The target is antibiotic biosynthesis monooxygenase from Epibacterium ulvae, possibly a single domain of it.

Target sequence: MTSAPDIRIFLTGYIDIPETLYATVMAALPTHVALTRAERGCLTFEVSEDNAVSGRLRVFEIFKDQTAFDAHQLRTQQSQWYQITREIPRHFQTAVGHPPETR

Starting nanobody, numbered sequentially along the chain: QVQLVESGGGLVQVGGSLRLSCVVSGSSFSLYPIGWYRQAPGKRREMVADILGTGTTNYAGSVKGRFTISRDNAKKTSYLQMNNVKPEDTGVYYCRLDFPNNYWGQGTQVTVSS

Computed backbone of the complex, before any changes:
């Protein structure tokens, strides 16, 4: 049987955007998504508004490996996106080789 | 499982110095921003200083030139050197590690007395 380990990094979760920051975050979001998707090791980067919770953005991310995930983190902390969102609490989970537990 | 433990708080006289420490466990410390925040009674928690994984530092205007943030990646520790303290520096000081989540310590009290 083929046994190569799956080393992809998965991230799922959400942020709840304060009403006072909503317009600013939503204006910055397309650029952040485009830049993240352009990163060499980004396989999936999806951000969508939650159907049931106002102001909630749900996030689903897949990176090729730990090196790609680390590069994304370093680029993000230098970005305007980080400056805009740094004080918004994150509710994220990560896992290697599979999505984090969602049940 | 990520834990942040602050220490070094206490009573300090106006114009004095104090060094706060924040030890992080359960995380890959060196790549992630770490920062110091403070909260005075009746006020919102405010950023004091941070240091990015890249080594870049940022300071609130009210502490610039008086406080210095640093990190020791081998010890997974951040330090906040507080010099020439003022009464408005009184509050509970928290460290925060960013990414993937925001992780907070429990805080350490700093009280500036005349």
């Amino acid at each position: 049987m083929t046994s190569a380990p799956d080393i992809r990094i998965f991230l799922t979760g959400y942020i709840d955007i304060p009403e006072t920051l909503y317009a600013t975050v939503m204006a910055a979001l397309p650029t952040h998504v485009a830049l993240t998707r352009a990163e060499r090791g980004c396989l999936t980067f999806e951000v969508s508004e939650d159907n049931a919770v106002s102001g909630r953005l749900r996030v689903f991310e897949i990176f090729k490996d730990q090196t790609a995930f680390d590069a994304h983190q370093l680029r993000t902390q230098q970005s305007q996106w980080y400056q805009i969102t740094r004080e918004i609490p994150r509710h994220f989970q990560t896992a290697v080789g599979h999505p984090p537990e969602t049940r | 499982q990520v834990q942040l433990v602050e220490s070094g708080g206490g009573l300090v006289q106006v114009g004095g110095s104090l060094r706060l420490s924040c030890v992080v466990s359960g995380s890959s410390f060196s790549l992630y921003p770490i920062g110091w925040y403070r909260q005075a009674p009746g006020k919102r928690r405010e950023m004091v200083a941070d240091i990015l994984g890249t080594g870049t530092t940022n300071y609130a205007g009210s502490v610039k030139g008086r406080f210095t943030i640093s990190r020791d990646n081998a010890k997974k520790t951040s330090y906040l050197q507080m010099n020439n303290v003022k009464p408005e520096d009184t509050g509970v000081y928290y460290c925060r590690l960013d990414f993937p989540n925001n992780y907070w310590g429990q805080g350490t009290q700093v009280t500036v007395s005349s």

Every structure and binding effect described here is computed, not measured.

## Step 1

Q: What does D50G+F99D, in the binder's CDR2 and CDR3, do to the starting design?

A: It is predicted to diminish binding sharply, leaving no reliable pose. In the parent sequence, Asp50 forms a salt bridge with target Arg86, and Phe99 rests against target Gln73, Thr76, Tyr82 and Arg90. A small, charged aspartate is probably a poor substitute for that ring, though the two mutations cannot be judged separately.

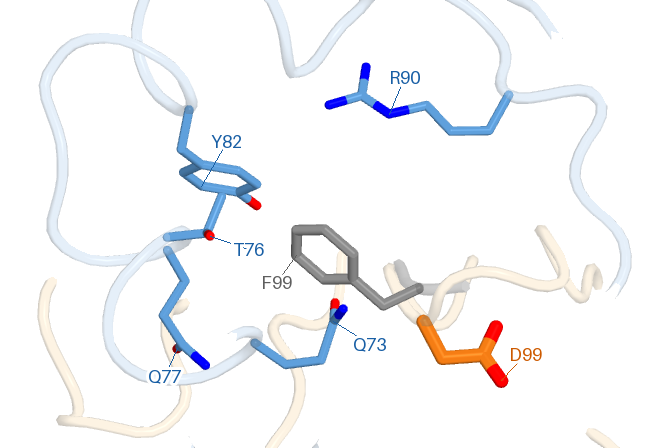
F99D near target Gln73, Thr76, Tyr82 and Arg90, with the old side chain gray, the new one orange and target residues blue. In every panel, a dashed line is a polar contact in that particular model; the description keeps to bonds found in a majority of the models.

## Step 2

Q: How does R96I+D98G+N101F, all in CDR3, fare?

A: This is expected to hurt badly, and the complex cannot be modelled with confidence. Binder Arg96 normally pairs with target Glu87, Asp98 hydrogen-bonds to target Tyr82, and Asn101 to the backbone of target Phe92. None of the new side chains can form such bonds, which may explain the loss.

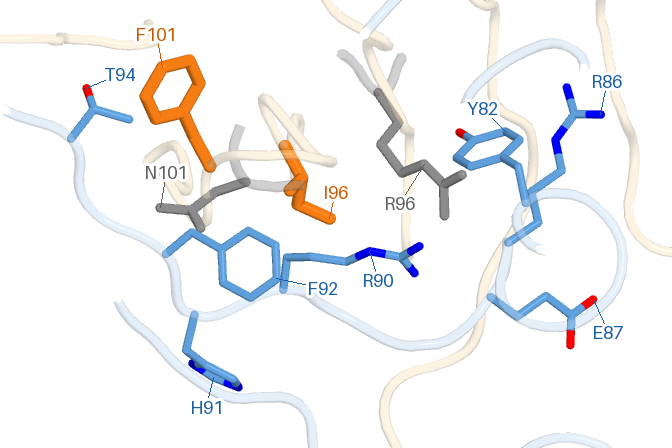
N101F and R96I with target Arg86, Glu87 and Phe92.

## Step 3

Q: What happens with R96Q alone?

A: The mutation is predicted to diminish binding. Binder Arg96 bonds to the backbone of target Arg86 and forms a salt bridge with Glu87, whereas the shorter, neutral glutamine only grazes Arg86. Binder Asp98 and Pro100 gain bonds to target Arg90, but Phe99 slips off target Thr76 and Tyr82. Arginine thus seems worth keeping despite the like charge of Arg86 nearby.

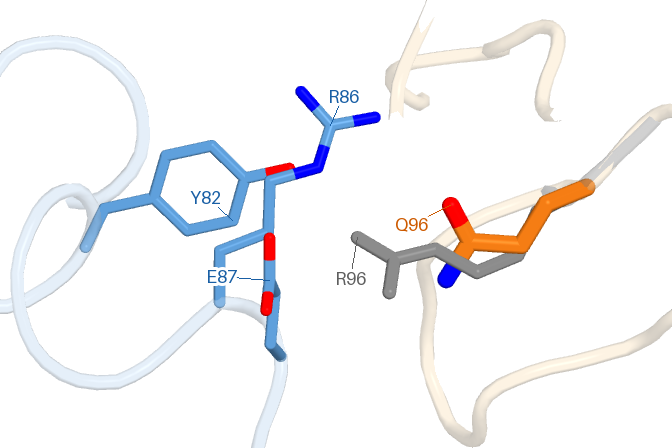
R96Q beside target Tyr82, Arg86 and Glu87.

## Step 4

Q: What follows from P33E+L52F+N102R, one mutation in each CDR?

A: Together they are expected to hurt greatly, and no dependable pose emerges. In the parent sequence, Pro33 sits against target Gln77 and Tyr82, Leu52 brushes the same pair, and Asn102 bonds to the backbone of target Arg90. Added charge or bulk beside Tyr82 could be responsible, but no mutation is isolated here.

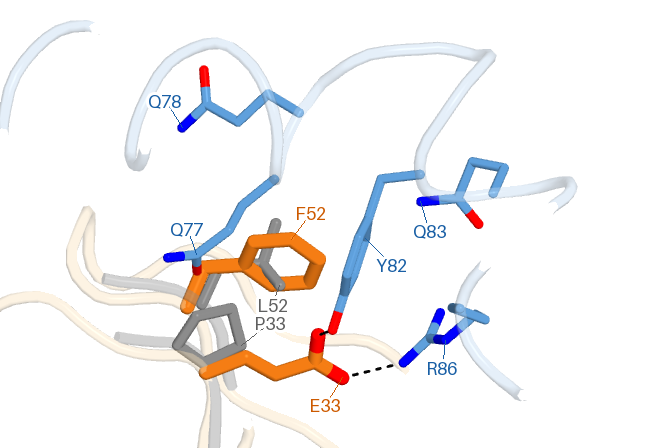
P33E and L52F near target Gln77, Gln78 and Tyr82.

## Step 5

Q: How does L31P+G53R+P100S, again spanning the three CDRs, compare?

A: It is predicted to diminish binding severely, with the binder's placement uncertain. Binder Leu31 and Gly53 both make backbone hydrogen bonds to target Gln77, while Leu31 also touches target Asp70 and Pro100 touches target Thr94. Proline restricts the backbone and arginine is far larger than glycine, so either might disturb the hold on Gln77.

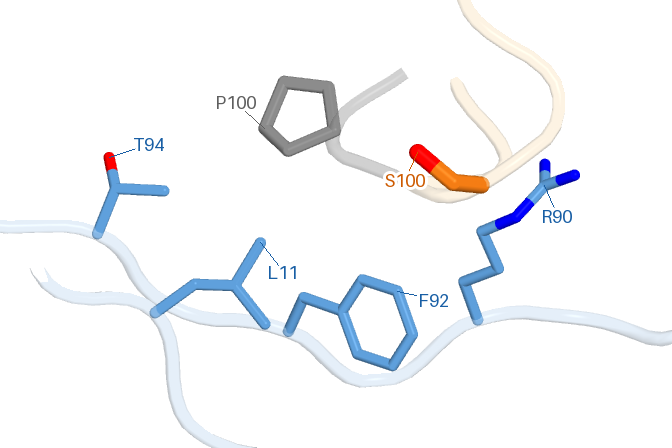
P100S, laid onto the earlier design's pose, near target Phe92 and Thr94.

## Step 6

Q: What is the effect of R96E+N102P in CDR3?

A: The pair is expected to hurt heavily and yields no trustworthy pose. Glutamate at binder position 96 would face target Glu87 with the same charge, plausibly turning attraction into repulsion. Proline may also undo the bond from binder Asn102 to the backbone of target Arg90.

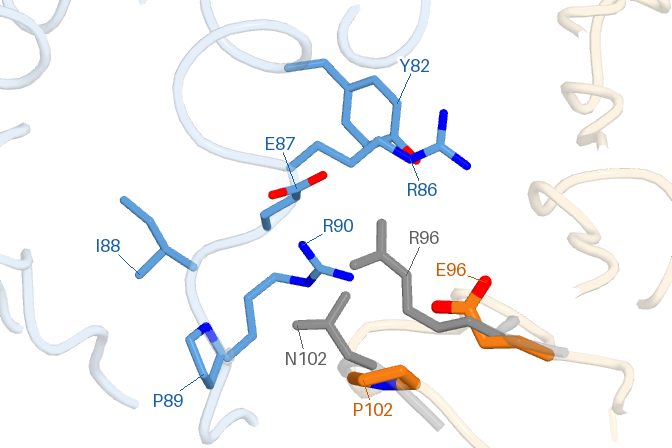
R96E and N102P with target Arg86, Glu87 and Arg90.

## Step 7

Q: What does N102R do by itself?

A: It is predicted to boost binding, and the variant becomes the parent sequence. Binder Arg102 gives up the backbone bond to target Arg90, but forms a salt bridge with Glu87, bonds to its backbone and lies against Pro89. Its length and charge seem to suit this target loop.

Elsewhere, binder Leu52 settles on target Tyr82, and Phe99 leaves target Thr76 and gains Leu11 and Phe69. Binder Arg96 and Asp98 lose their hydrogen bonds to target Arg86 and Tyr82, respectively. The loss in step 4 now points toward P33E, L52F or the combination.

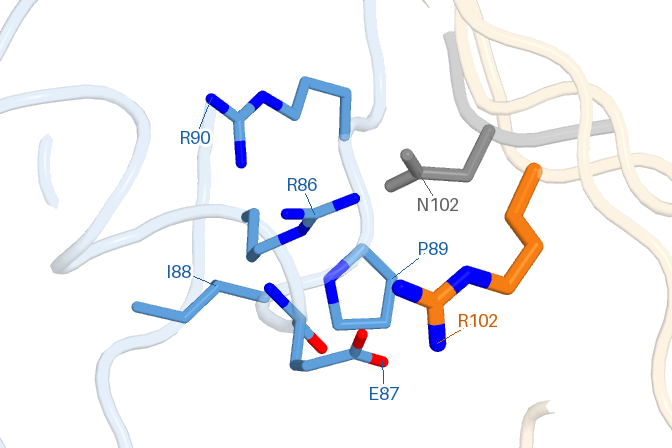
N102R beside target Glu87, Pro89 and Arg90.

## Step 8

Q: How does D50Q+G53L in CDR2 fare?

A: A large drop in binding is predicted, without a credible pose. Glutamine removes the charge that pairs binder Asp50 with target Arg86. Leucine adds bulk where the backbone of binder Gly53 meets target Gln77. Crowding there is plausible, but this step cannot assign the blame.

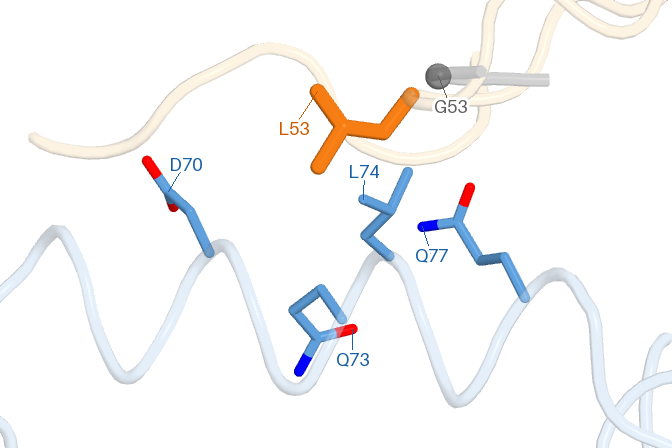
G53L near target Gln73, Leu74 and Gln77.

## Step 9

Q: What comes of G53P+R96H+D98E, in CDR2 and CDR3?

A: These are expected to hurt a great deal, and the pose is unresolved. Histidine is shorter than arginine and mostly neutral, so it probably cannot keep the salt bridge from binder position 96 to target Glu87. Proline may distort the backbone that bonds to target Gln77, while binder Asp98 has only faint contacts to lose.

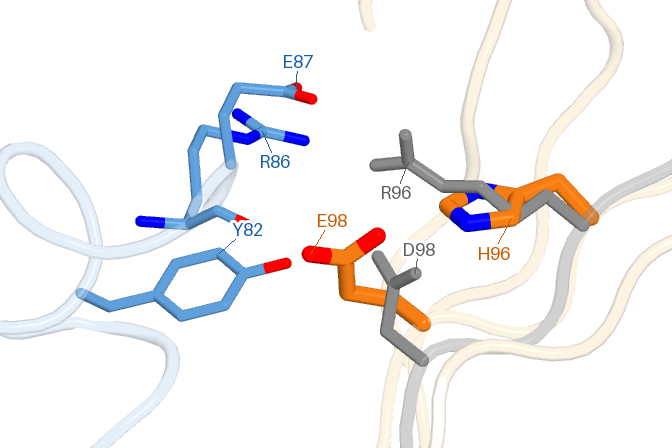
D98E and R96H, laid onto the earlier design's pose, with target Tyr82, Arg86 and Glu87.

## Step 10

Q: What about P33A+G53A+F99L, one in each CDR?

A: This set is predicted to diminish binding steeply, with no convincing complex. In the parent sequence, Phe99 contacts target Leu11, Phe69, Gln73 and Phe92, Pro33 contacts target Gln77 and Tyr82, and Gly53 bonds to Gln77. Shrinking both Pro33 and Phe99 may leave too little surface for packing.

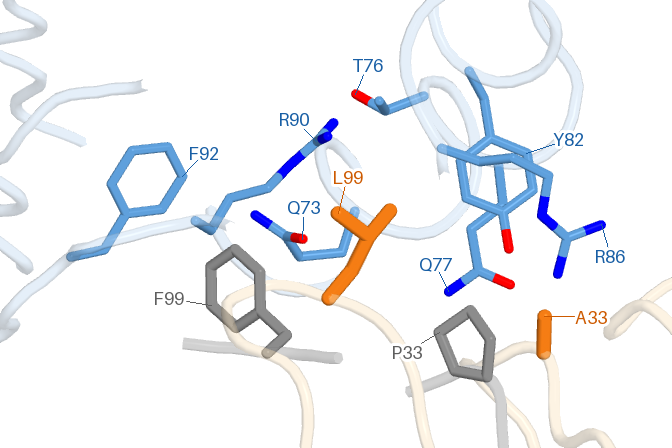
F99L and P33A near target Gln73, Gln77, Tyr82 and Phe92.

## Step 11

Q: What does the single CDR3 mutation D98F do?

A: It is expected to hurt considerably, and the model finds no reliable pose. Binder Asp98 only skims target Arg86 and Arg90, so its contacts do not explain the size of the loss. Perhaps a bulky ring does not fit, or aspartate helps shape the loop.

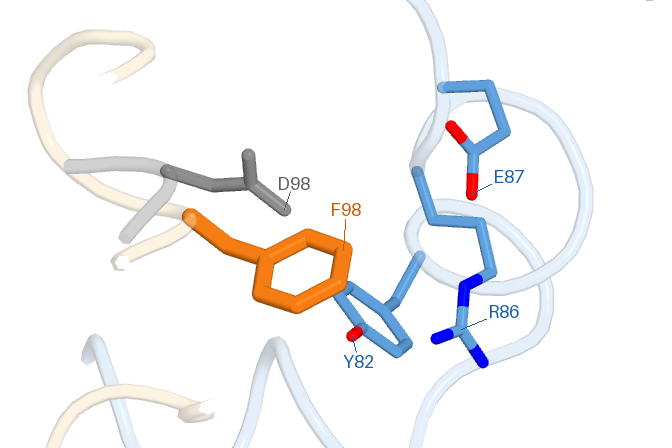
D98F beside target Tyr82, Arg86 and Glu87.

## Step 12

Q: How does G53A+R102Q, in CDR2 and CDR3, compare?

A: It is predicted to boost binding greatly and becomes the parent sequence. Binder Ala53 keeps the backbone bond to target Gln77. Gln102 gives up the bonds to target Glu87 but hydrogen-bonds to the backbones of Arg86, Ile88 and Arg90, and lies against Pro89 and Arg90. Its amide both donates and accepts hydrogen bonds, which likely suits an exposed backbone, though the gain belongs to the pair.

Binder Tyr37 regains its packing against target Glu87, and Arg96 its bond to the Arg86 backbone. Meanwhile, binder Leu52 leaves target Tyr82, and Phe99 leaves target Leu11 and Phe69.

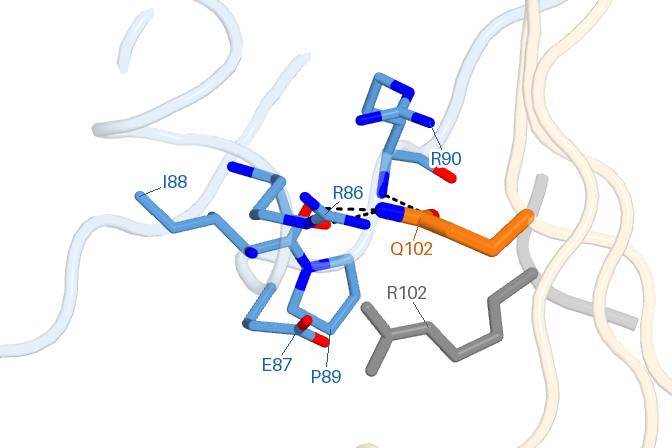
R102Q with target Arg86, Ile88, Pro89 and Arg90.

## Step 13

Q: What is the result of L31S+D50L+N101D, across the three CDRs?

A: The trio is expected to hurt severely, leaving the pose in doubt. Serine offers less surface than binder Leu31 against target Asp70, and leucine at position 50 leaves target Arg86 without that polar partner. Aspartate lacks the hydrogen-bond donor that binder Asn101 may use on the backbone of target Phe92. Any of these could contribute.

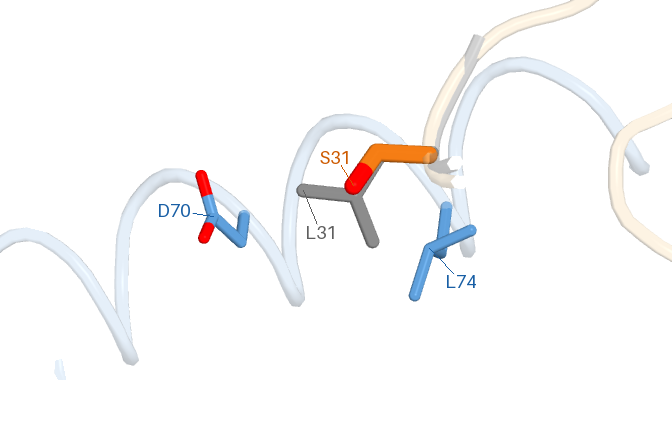
L31S, laid onto the earlier design's pose, near target Asp70 and Leu74.

## Step 14

Q: How does S28N+Y32L+D50Q, in CDR1 and CDR2, fare?

A: It is expected to help and is carried forward as the parent sequence. Binder Gln50 trades the salt bridge with target Arg86 for a hydrogen bond to Tyr82. Asn28 just reaches target Asp70, Leu32 touches target Gln73 more lightly than tyrosine does, and Pro100 loses contact with target Phe92.

These contacts do not clearly explain the gain. The salt bridge does appear dispensable here, which casts suspicion on G53L in step 8.

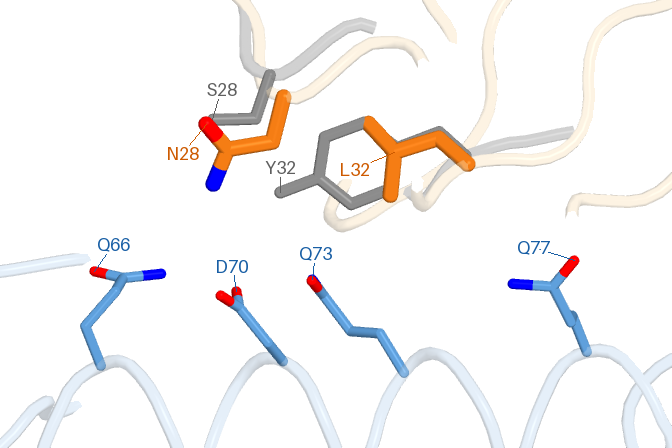
Y32L and S28N near target Asp70, Gln73 and Gln77.

## Step 15

Q: What does L31F in CDR1 do?

A: Predicted binding is essentially unchanged, so the parent sequence stays. Like leucine, binder Phe31 touches target Asp70 and bonds through its backbone to target Gln77, but it loses contact with Leu74. The larger ring seems tolerated without adding anything.

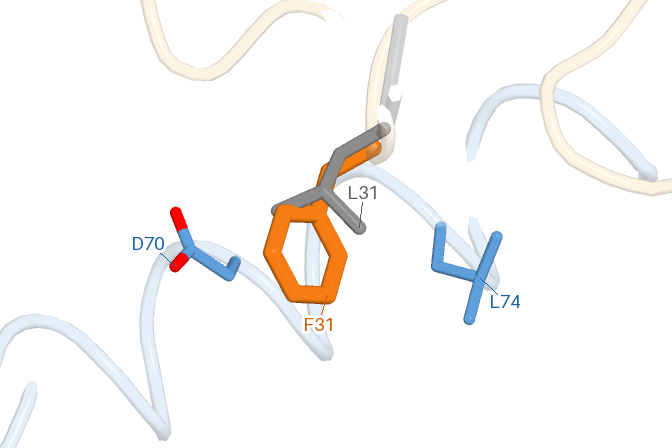
L31F beside target Asp70 and Leu74.

## Step 16

Q: What does F99Y in CDR3 do?

A: It is predicted to diminish binding. Binder Phe99 nestles against target Gln73, Thr76, Gln77 and Tyr82, whereas tyrosine keeps only Gln73 and picks up Phe69. The added hydroxyl probably displaces the ring, and the restored contact between binder Pro100 and target Phe92 does not compensate.

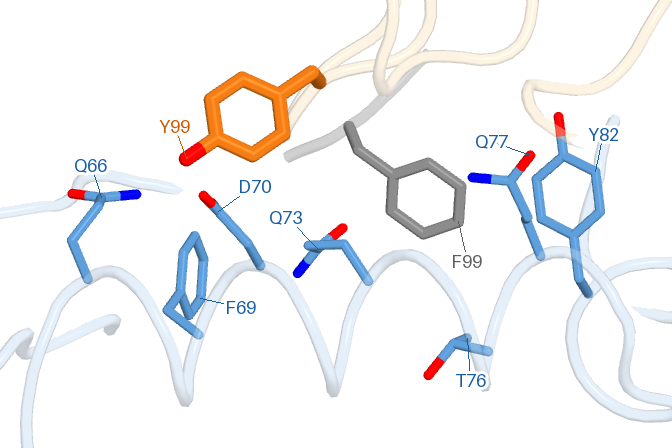
F99Y with target Phe69, Gln73, Thr76, Gln77 and Tyr82.

## What the predictions favor

The best design comes from step 14 and carries S28N+Y32L+D50Q+G53A+N102Q. It is predicted to bind far better than the start, with a confidently modelled interface.

Final sequence: QVQLVESGGGLVQVGGSLRLSCVVSGSNFSLLPIGWYRQAPGKRREMVAQILATGTTNYAGSVKGRFTISRDNAKKTSYLQMNNVKPEDTGVYYCRLDFPNQYWGQGTQVTVSS

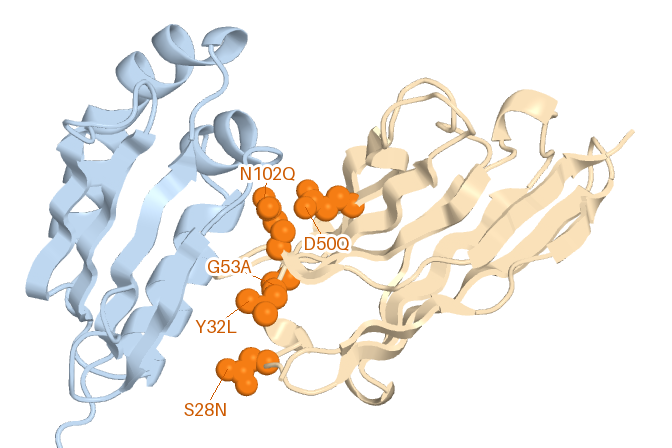
The final complex, with the target pale blue, the binder pale orange and side chains that differ from the start as orange spheres.

The predictions favor a binder that combines close packing around target Gln77 and Tyr82 with polar bonds along target Arg86 to Phe92. On the helical side, they favor phenylalanine at binder position 99, leucine or phenylalanine at 31, and a small residue such as alanine at 53. Pro33 stays throughout, and neutral Gln50 can hydrogen-bond to Tyr82.

Along the target's loop and strand, they favor binder Arg96 facing Glu87, supported by framework Tyr37, with Gln102 and Asn101 bonding to the target backbone. Asp98 is worth keeping even when its contacts look slight.

The mutations to avoid most clearly are R96Q, D98F and F99Y, each predicted to hurt on its own. Bulky residues or proline at binder position 53, and replacements for Pro33 or Asn101, also look risky, but were tried only alongside other mutations.